# Swap by swap: a minibinder against a RelE/ParE family toxin

The target was a type II toxin-antitoxin system RelE/ParE family toxin from Phenylobacterium aquaticum.

Target sequence: MRRLIISLEGQVDISGILAHSAEAFGLNARSRYRTLLDVALRDLINDPNLVGSQVRAELGAGVRVYSLRNSRQRARVSGGTVSEPRHVIVYEYDEAQVRVMRILHEAMDLARHIHPSSPL

Starting binder: MTRVEEFMKELDEEFPDDLLGMLLHILDPQFTPEEYRELRRYIREKEKEDPERYREALEVINSVFPENQ

Computed backbone of the complex, before any changes:
Amino acid sequence: MRRLIISLEGQVDISGILAHSAEAFGLNARSRYRTLLDVALRDLINDPNLVGSQVRAELGAGVRVYSLRNSRQRARVSGGTVSEPRHVIVYEYDEAQVRVMRILHEAMDLARHIHPSSPL
Amino acid sequence: MTRVEEFMKELDEEFPDDLLGMLLHILDPQFTPEEYRELRRYIREKEKEDPERYREALEVINSVFPENQ
């Protein structure tokens, strides 16, 4: 099973998403979003090339994008699930690791928010 | 018992072997600056006893919820 690595920027992204969910929609919404993130990250660990993953080579060699909506049904709990997840996981992988780069809102210009591996 | 002590007790009970589950709860911003200082102290002490479980959590707190910012 691959090891999961979440970049510092990705960790900040997660924290911000959960803070916004709590502030805008309350603690139950935050809990559902945390569960969705957990399931999505485990889905990528199990198969980083699963249905719903898209190659986005213009963001960097080997870069893929996976919308949280694709894990929605597997993240269902007795209290419900996130009805319209709007975030995508930007990641890369190899045989040993899944490396999450960012977790961004789908409406964002992903290229503007992703650091090239070696900018000068 | 403080909010931080209750949080960590519940986290240790719920995720004794689940580092990702623990990390996602720690990333959930819910504390005042004073409470984040308490959480950092708690995790620093726990990291001494179990570095494999707590080292990443301490790195997260220091990076995402820094003391000086």
């Amino acid at each position: 099973m691959r090891r999961l690595i979440i970049s510092l920027e990705g960790q900040v992204d997660i924290s911000g998403i959960l803070a916004h969910s709590a502030e805008a929609f309350g603690l139950n919404a935050r809990s559902r979003y945390r569960t969705l993130l957990d399931v999505a990250l485990r889905d990528l660990i199990n198969d980083p090339n699963l249905v719903g993953s898209q190659v986005r080579a213009e963001l960097g060699a080997g870069v893929r994008v996976y919308s949280l909506r694709n894990s929605r049904q597997r993240a269902r709990v007795s209290g419900g699930t996130v009805s319209e997840p709007r975030h995508v996981i930007v990641y890369e992988y190899d045989e040993a690791q899944v490396r999450v780069m960012r977790i961004l809102h789908e409406a964002m210009d992903l290229a503007r928010h992703i650091h090239p591996s070696s900018p000068l | 018992m403080t909010r931080v002590e209750e949080f960590m007790k519940e986290l240790d009970e719920e995720f004794p072997d689940d580092l990702l589950g623990m990390l996602l709860h720690i990333l959930d911003p819910q504390f005042t600056p004073e409470e984040y200082r308490e959480l950092r102290r708690y995790i620093r002490e726990k990291e001494k006893e179990d570095p494999e479980r707590y080292r990443e959590a301490l790195e997260v707190i220091n990076s995402v919820f820094p003391e000086n910012q």

All structures here were computed, and every effect came from comparing predicted complexes rather than from measurement.

## Round 1: L24K/H25E

L24K/H25E was predicted to weaken binding severely, so the starting design remained the template, the best design so far and the base for the next swaps. In binder helix 2, L24 had rested against target I14, R34 and D38, while H25 lay against R34 and hydrogen-bonded to it. The variant could not be placed reliably. Although the new charges looked complementary to target D38 and R34, burying them may have cost more than pairing could repay.

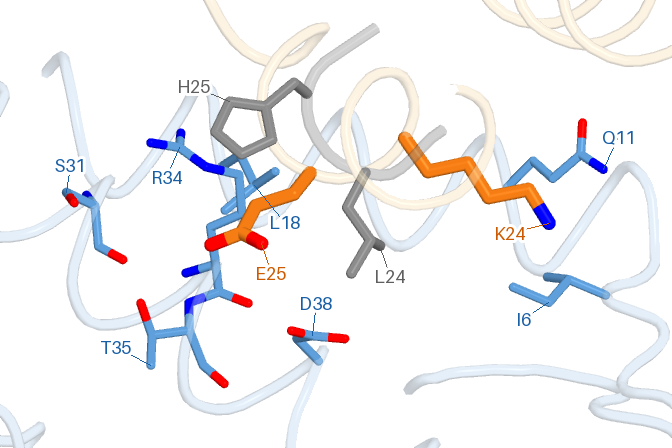
L24K/H25E overlaid on the template's pose near target R34 and D38, with old side chains gray, new ones orange and target residues blue. Here and below, any dashes link polar atoms that lie close in one sampled model; the text follows the consensus of the predictions, so the two can differ.

## Round 2: L20I/D28V

Predicted affinity fell sharply with L20I/D28V, and the pair was dropped. Binder L20, in helix 2, had nestled against target L4, L41 and R42. D28, in the following loop, had touched target L18 and formed salt bridges with R30 and R34. Valine cannot pair with arginine, a plausible cause, but the variant had no dependable pose and this round did not separate the swaps.

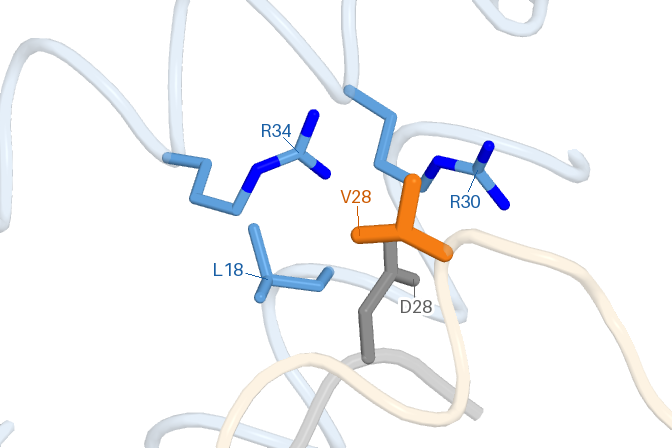
D28V overlaid on the template's pose beside target L18, R30 and R34.

## Round 3: L20E/L24S

The L20E/L24S variant was predicted to bind far more weakly and was set aside. These helix 2 leucines had covered a partly hydrophobic target surface that included L4, I14 and L41. With a charged glutamate and a small polar serine in their place, no convincing complex emerged, probably because that nonpolar coverage was gone.

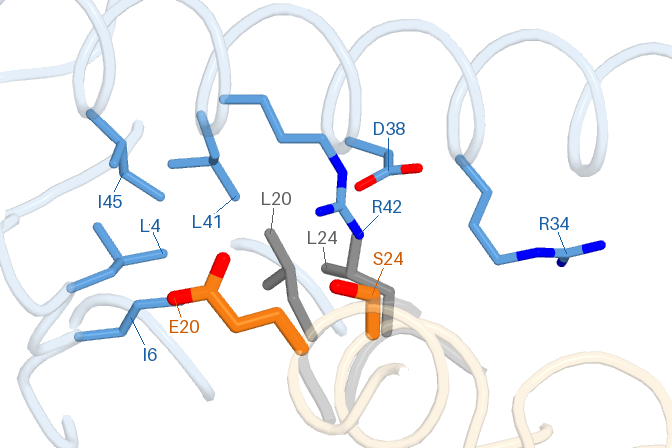
L20E/L24S superimposed on the template's pose, with target residues including L4, R34, D38, L41 and R42.

## Round 4: L23V

L23V was predicted to be highly damaging, so the template kept its leucine. Binder L23 had made no consistent contact with the target, and the variant's placement was uncertain, leaving the contacts uninformative. Valine is shorter and less suited to helices, so it may have unsettled helix 2 among its interface residues.

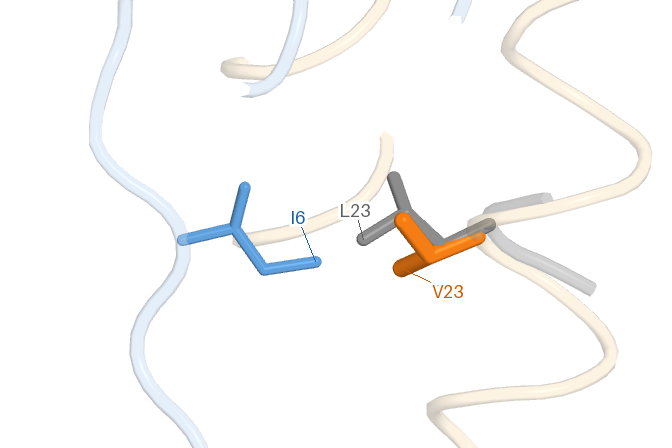
L23V shown with target I6.

## Round 5: I61L

Swapping in I61L lowered predicted affinity, and the template stayed as it was. Binder I61, in helix 4, had not engaged the target in any sustained way, and the leucine variant could not be positioned with confidence. The contacts offered no explanation for the loss in this background.

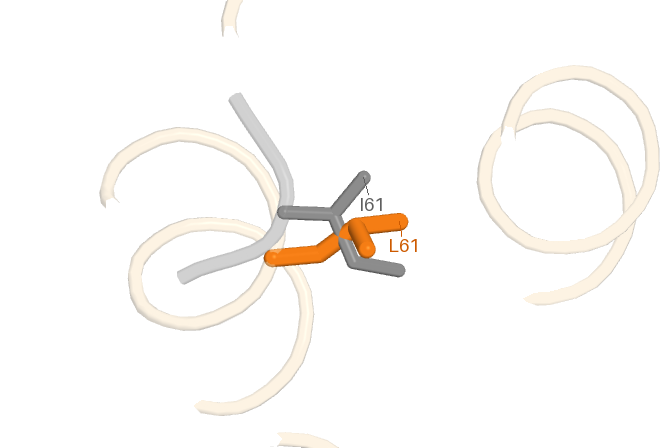
I61L, with no target residue near enough to draw.

## Round 6: F65N

F65N was predicted to weaken binding and was not kept. F65, in the binder loop after helix 4, had only grazed target S15, yet the asparagine variant lacked a reliable binding mode. So light a contact suggested that the ring mattered in another way, perhaps by supporting the binder's own fold.

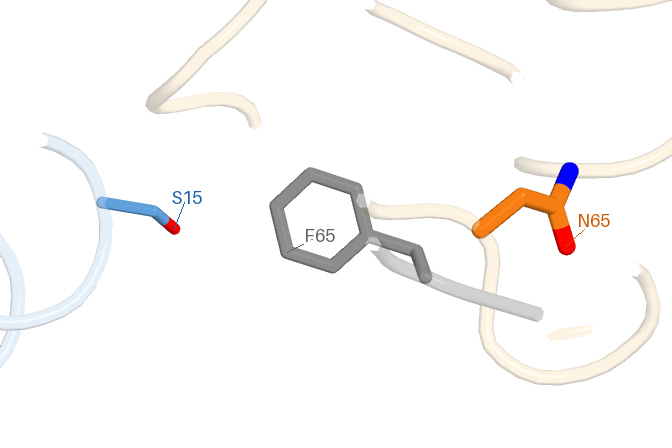
F65N shown with target S15.

## Round 7: D18E/F65H

With D18E/F65H, the binder was predicted to bind much more weakly, and neither swap was retained. Binder loop residue D18 had formed a salt bridge with target R42, while F65 had brushed target S15. The new complex was too uncertain to read. Glutamate's extra length may have misplaced the charge, or a more polar residue at 65 may again have been costly.

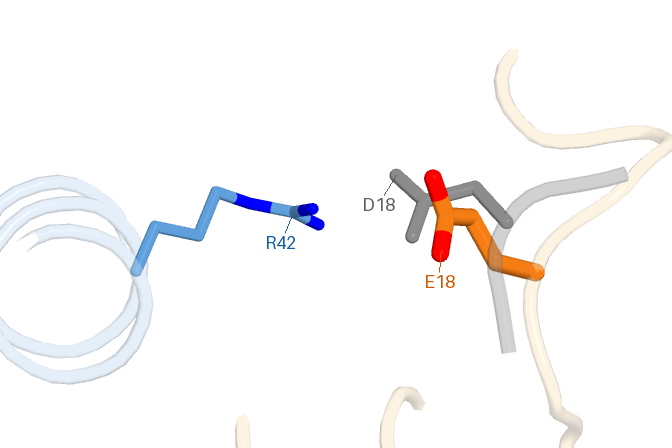
D18E laid over the template's pose next to target R42.

## Round 8: L24Q/F65Q

L24Q/F65Q brought a steep fall in predicted affinity and was discarded. Polar amides replaced both the binder leucine facing target I14, R34 and D38 and the ring near target S15, and no trustworthy pose resulted. Lost hydrophobic packing at either position would fit the earlier rounds.

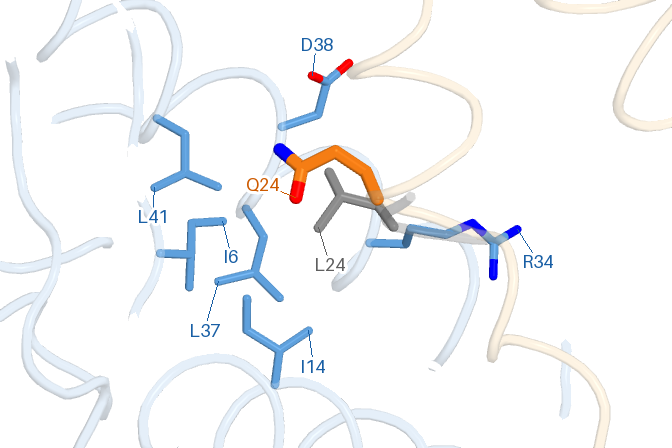
L24Q on the template's pose, among target I6, I14, R34, L37, D38 and L41.

## Round 9: L23P/E56L

The pair L23P/E56L was predicted to be very damaging, leaving the template unchanged. Binder L23 had no regular target partner, and E56 in helix 4 had only skimmed target Q11. The variant's placement was unresolved. Proline disrupts helical hydrogen bonding, which made distortion of helix 2 a reasonable suspect, though E56L could have contributed.

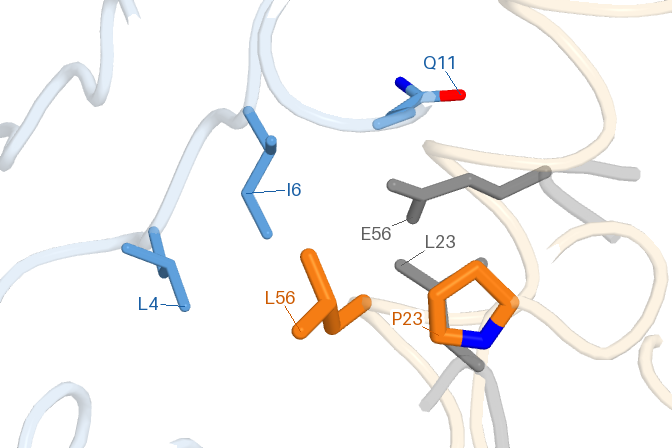
L23P/E56L shown with target L4, I6 and Q11.

## Round 10: L19R/K46A

L19R/K46A was predicted to strengthen binding, and this variant became the template. In binder helix 2, L19 had made no lasting target contact, whereas R19 hydrogen-bonded to the backbone of target L4 and lay against R3 despite their like charges. Binder position 46, in helix 3, stayed out of the interface.

Elsewhere, binder E56 gained a salt bridge with target R3, and binder S63 gained packing and a hydrogen bond with target Q11. Reaching the target's strand may have outweighed the charge repulsion, but neither swap was tested alone.

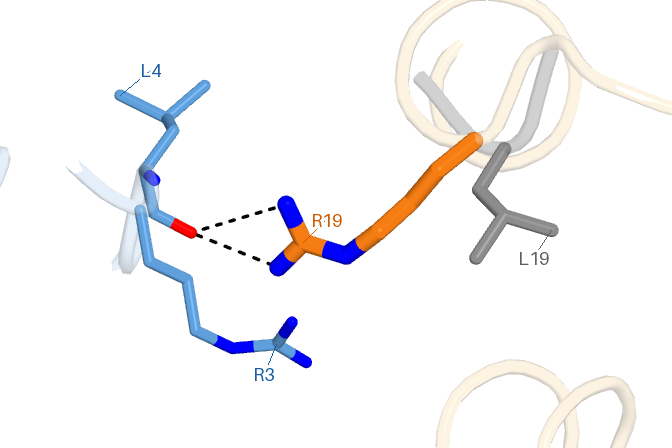
L19R shown with target R3 and L4.

## Round 11: P16A

Predicted affinity rose with P16A, which was carried forward. Neither proline nor alanine at this binder loop position contacted the target consistently, so direct interactions did not explain the gain. Removing proline's backbone constraint may have let the loop lead into helix 2 more comfortably.

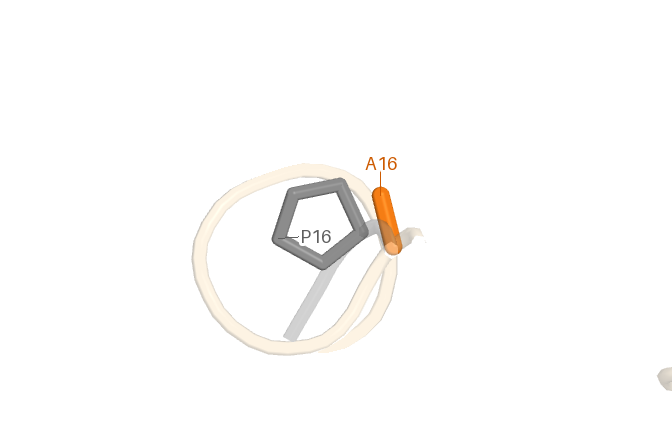
P16A, with no target residue within drawing range.

## Round 12: G21E/H25Q

G21E/H25Q was predicted to weaken binding greatly and was left out. In binder helix 2, G21 had sat just within reach of target R34, D38 and R42, and E21 only grazed D38 and R42. Binder Q25 still leaned on target R34 but lacked histidine's hydrogen bond. The pose shifted, and binder R19 lost its packing against target R3. The missing hydrogen bond, or a larger, acidic side chain near target D38, could have been responsible.

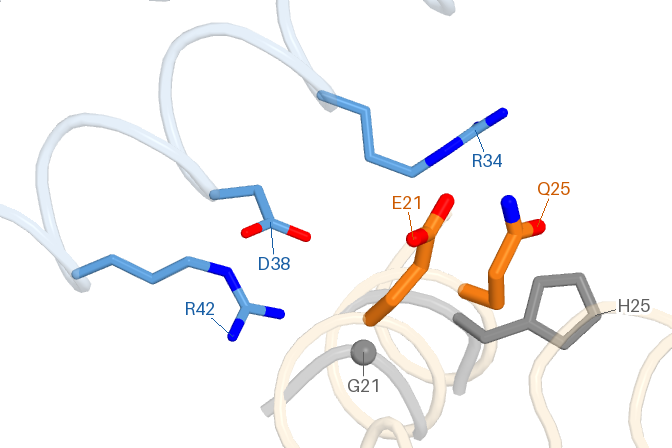
G21E/H25Q shown with target R34, D38 and R42.

## Round 13: R19Q/P29F

The R19Q/P29F design was predicted to bind far more weakly than the template, which was retained. Binder Q19 lost arginine's contacts with target R3 and L4. In the loop after helix 2, binder P29 had fitted against target S15 and A19, with a backbone hydrogen bond to R30, and F29 maintained none of this. Losing a hold at both ends of the helix probably explained the drop.

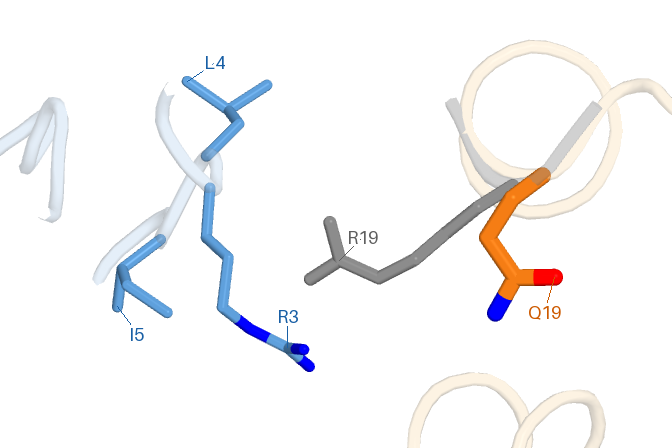
R19Q shown with target R3, L4 and I5.

## Round 14: L24F

L24F was predicted to be strongly damaging and was not adopted. In this template, binder L24 touched target I14 and D38, and phenylalanine additionally reached R34, L37 and L41. However, binder H25 lost its hydrogen bond and packing with target R34. The ring seemingly gained its reach at its neighbor's expense, and relief of the like-charge approach between binder D18 and target D38 did not make up for it.

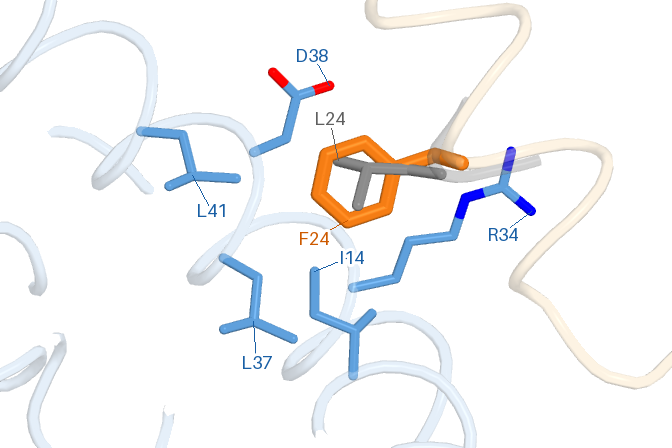
L24F among target I14, R34, L37, D38 and L41.

## Round 15: L20I

On its own, L20I was predicted to be tolerated, with affinity about unchanged, so the template kept L20. Leucine had contacted target D38, L41 and R42, whereas isoleucine met L4, R42 and I45. Binder L24 picked up target L41, apparently preserving the hydrophobic coverage. This pointed toward D28V as the problem in round 2, although the template had changed since then.

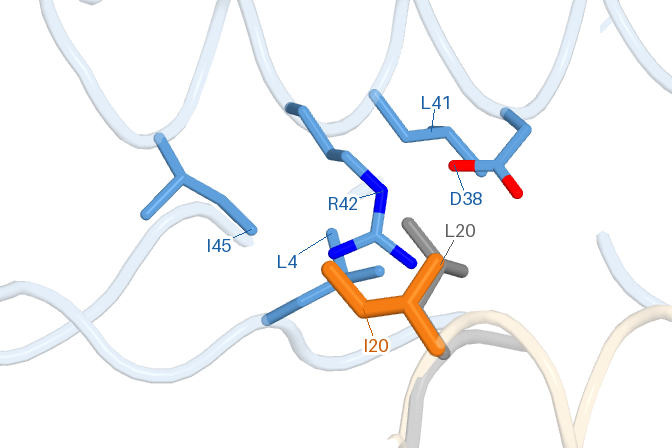
L20I among target L4, D38, L41, R42 and I45.

## Round 16: L24Y

Predicted affinity fell steeply with L24Y, so leucine stayed. Binder L24 had fitted against target I14 and D38, while the tyrosine variant found no credible pose. Together with L24F, this suggested that the site accommodated aromatic bulk poorly.

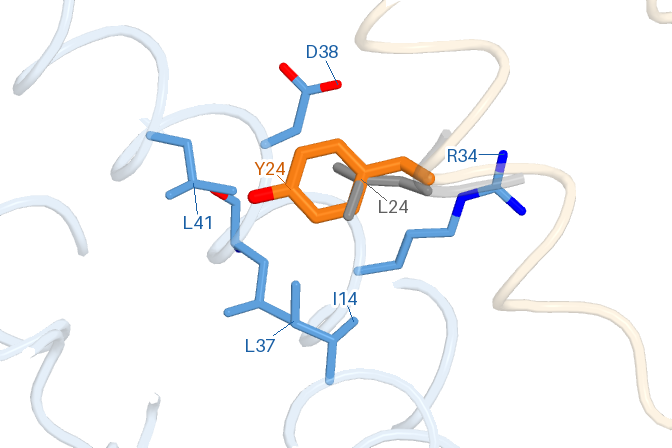
L24Y overlaid on the template's pose, with target I14, R34, L37, D38 and L41.

## Round 17: D12Q/I61L

D12Q/I61L was predicted to be advantageous, and both swaps entered the template. Neither binder position, 12 in helix 1 or 61 in helix 4, held a persistent target contact before or after. Packing against target R34 was gained by binder L24 and lost by D28, and binder S63 lost its interactions with target Q11.

These shifts did not clearly explain the gain. Since I61L alone had lowered predicted affinity in round 5, either D12Q outweighed it or its effect depended on the surrounding sequence.

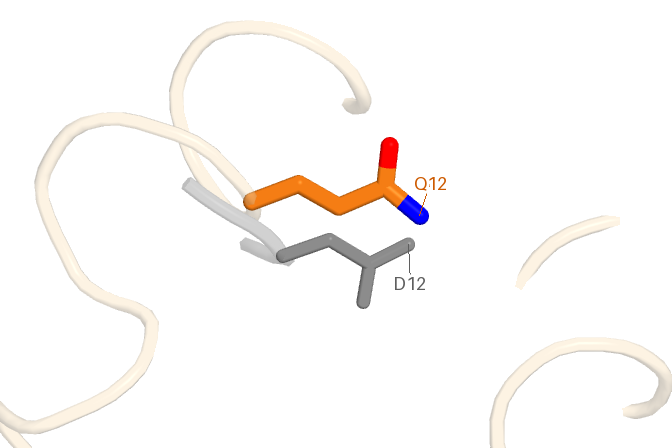
D12Q, with no target residue close enough to show.

## Round 18: D18M/D28N

D18M/D28N was predicted to weaken binding drastically and was rejected. Binder D18 had paired with target R42, despite lying near the acidic D38, and binder D28 with target R30 and R34. With both loop charges removed, the binder could not be placed reliably. Losing the salt bridges was the likely cause, though each swap's share remained unknown.

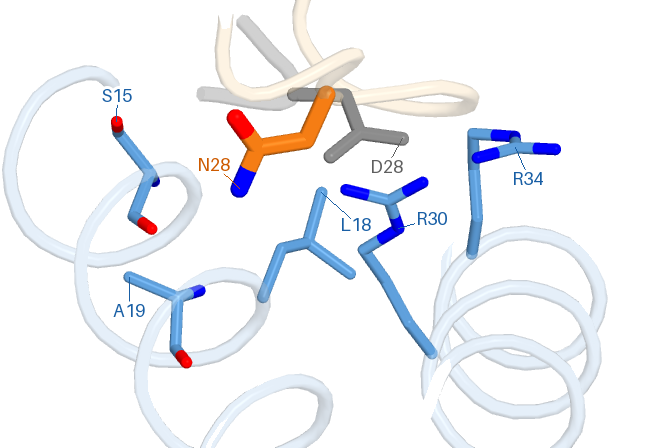
D28N superimposed on the template's pose near target S15, L18, A19, R30 and R34.

## The final design: D12Q/P16A/L19R/K46A/I61L

The best design came from round 17. It was predicted to bind far more tightly than the start, with a confidently modelled interface.

Final binder: MTRVEEFMKELQEEFADDRLGMLLHILDPQFTPEEYRELRRYIREAEKEDPERYREALEVLNSVFPENQ

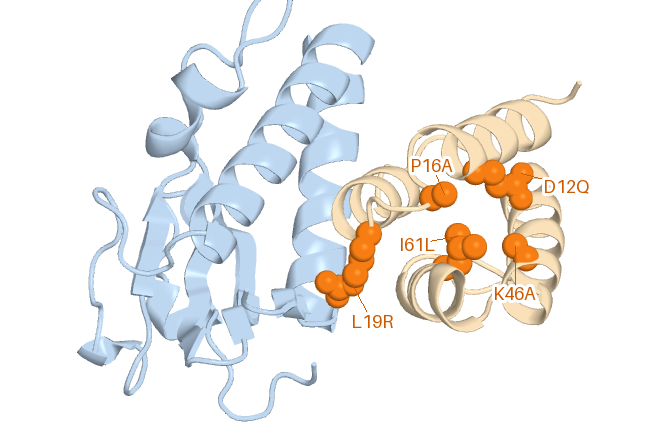
The whole final complex, with the target pale blue, the binder pale orange and side chains that differ from the start as orange spheres.

## What this target wants from a binder

The predictions favored a helix with medium-sized aliphatic side chains facing the target. Binder L20 covered target L4, L41 and R42, and isoleucine also served there. Binder L24, against target I14, R34, L37 and D38, was best left as leucine. Binder L27 met target Q11, I14 and S15 but was never varied.

Around that core, the favored designs matched the target's arginines, with acidic D18 facing target R42, acidic D28 facing target R30 and R34, and H25 hydrogen-bonding to R34. Binder R19 reached the backbone of target L4, while binder P29 rested against target S15, L18 and A19. Support for these choices came from paired swaps, so their individual weights were uncertain.

The predictions argued against aromatic rings at binder position 24 and, less directly, against polar residues at 20 or 24, neutralized loop acids and glutamate at 21. They also favored keeping binder L23 and F65, which had little contact with the target but may have held the binding helix in shape.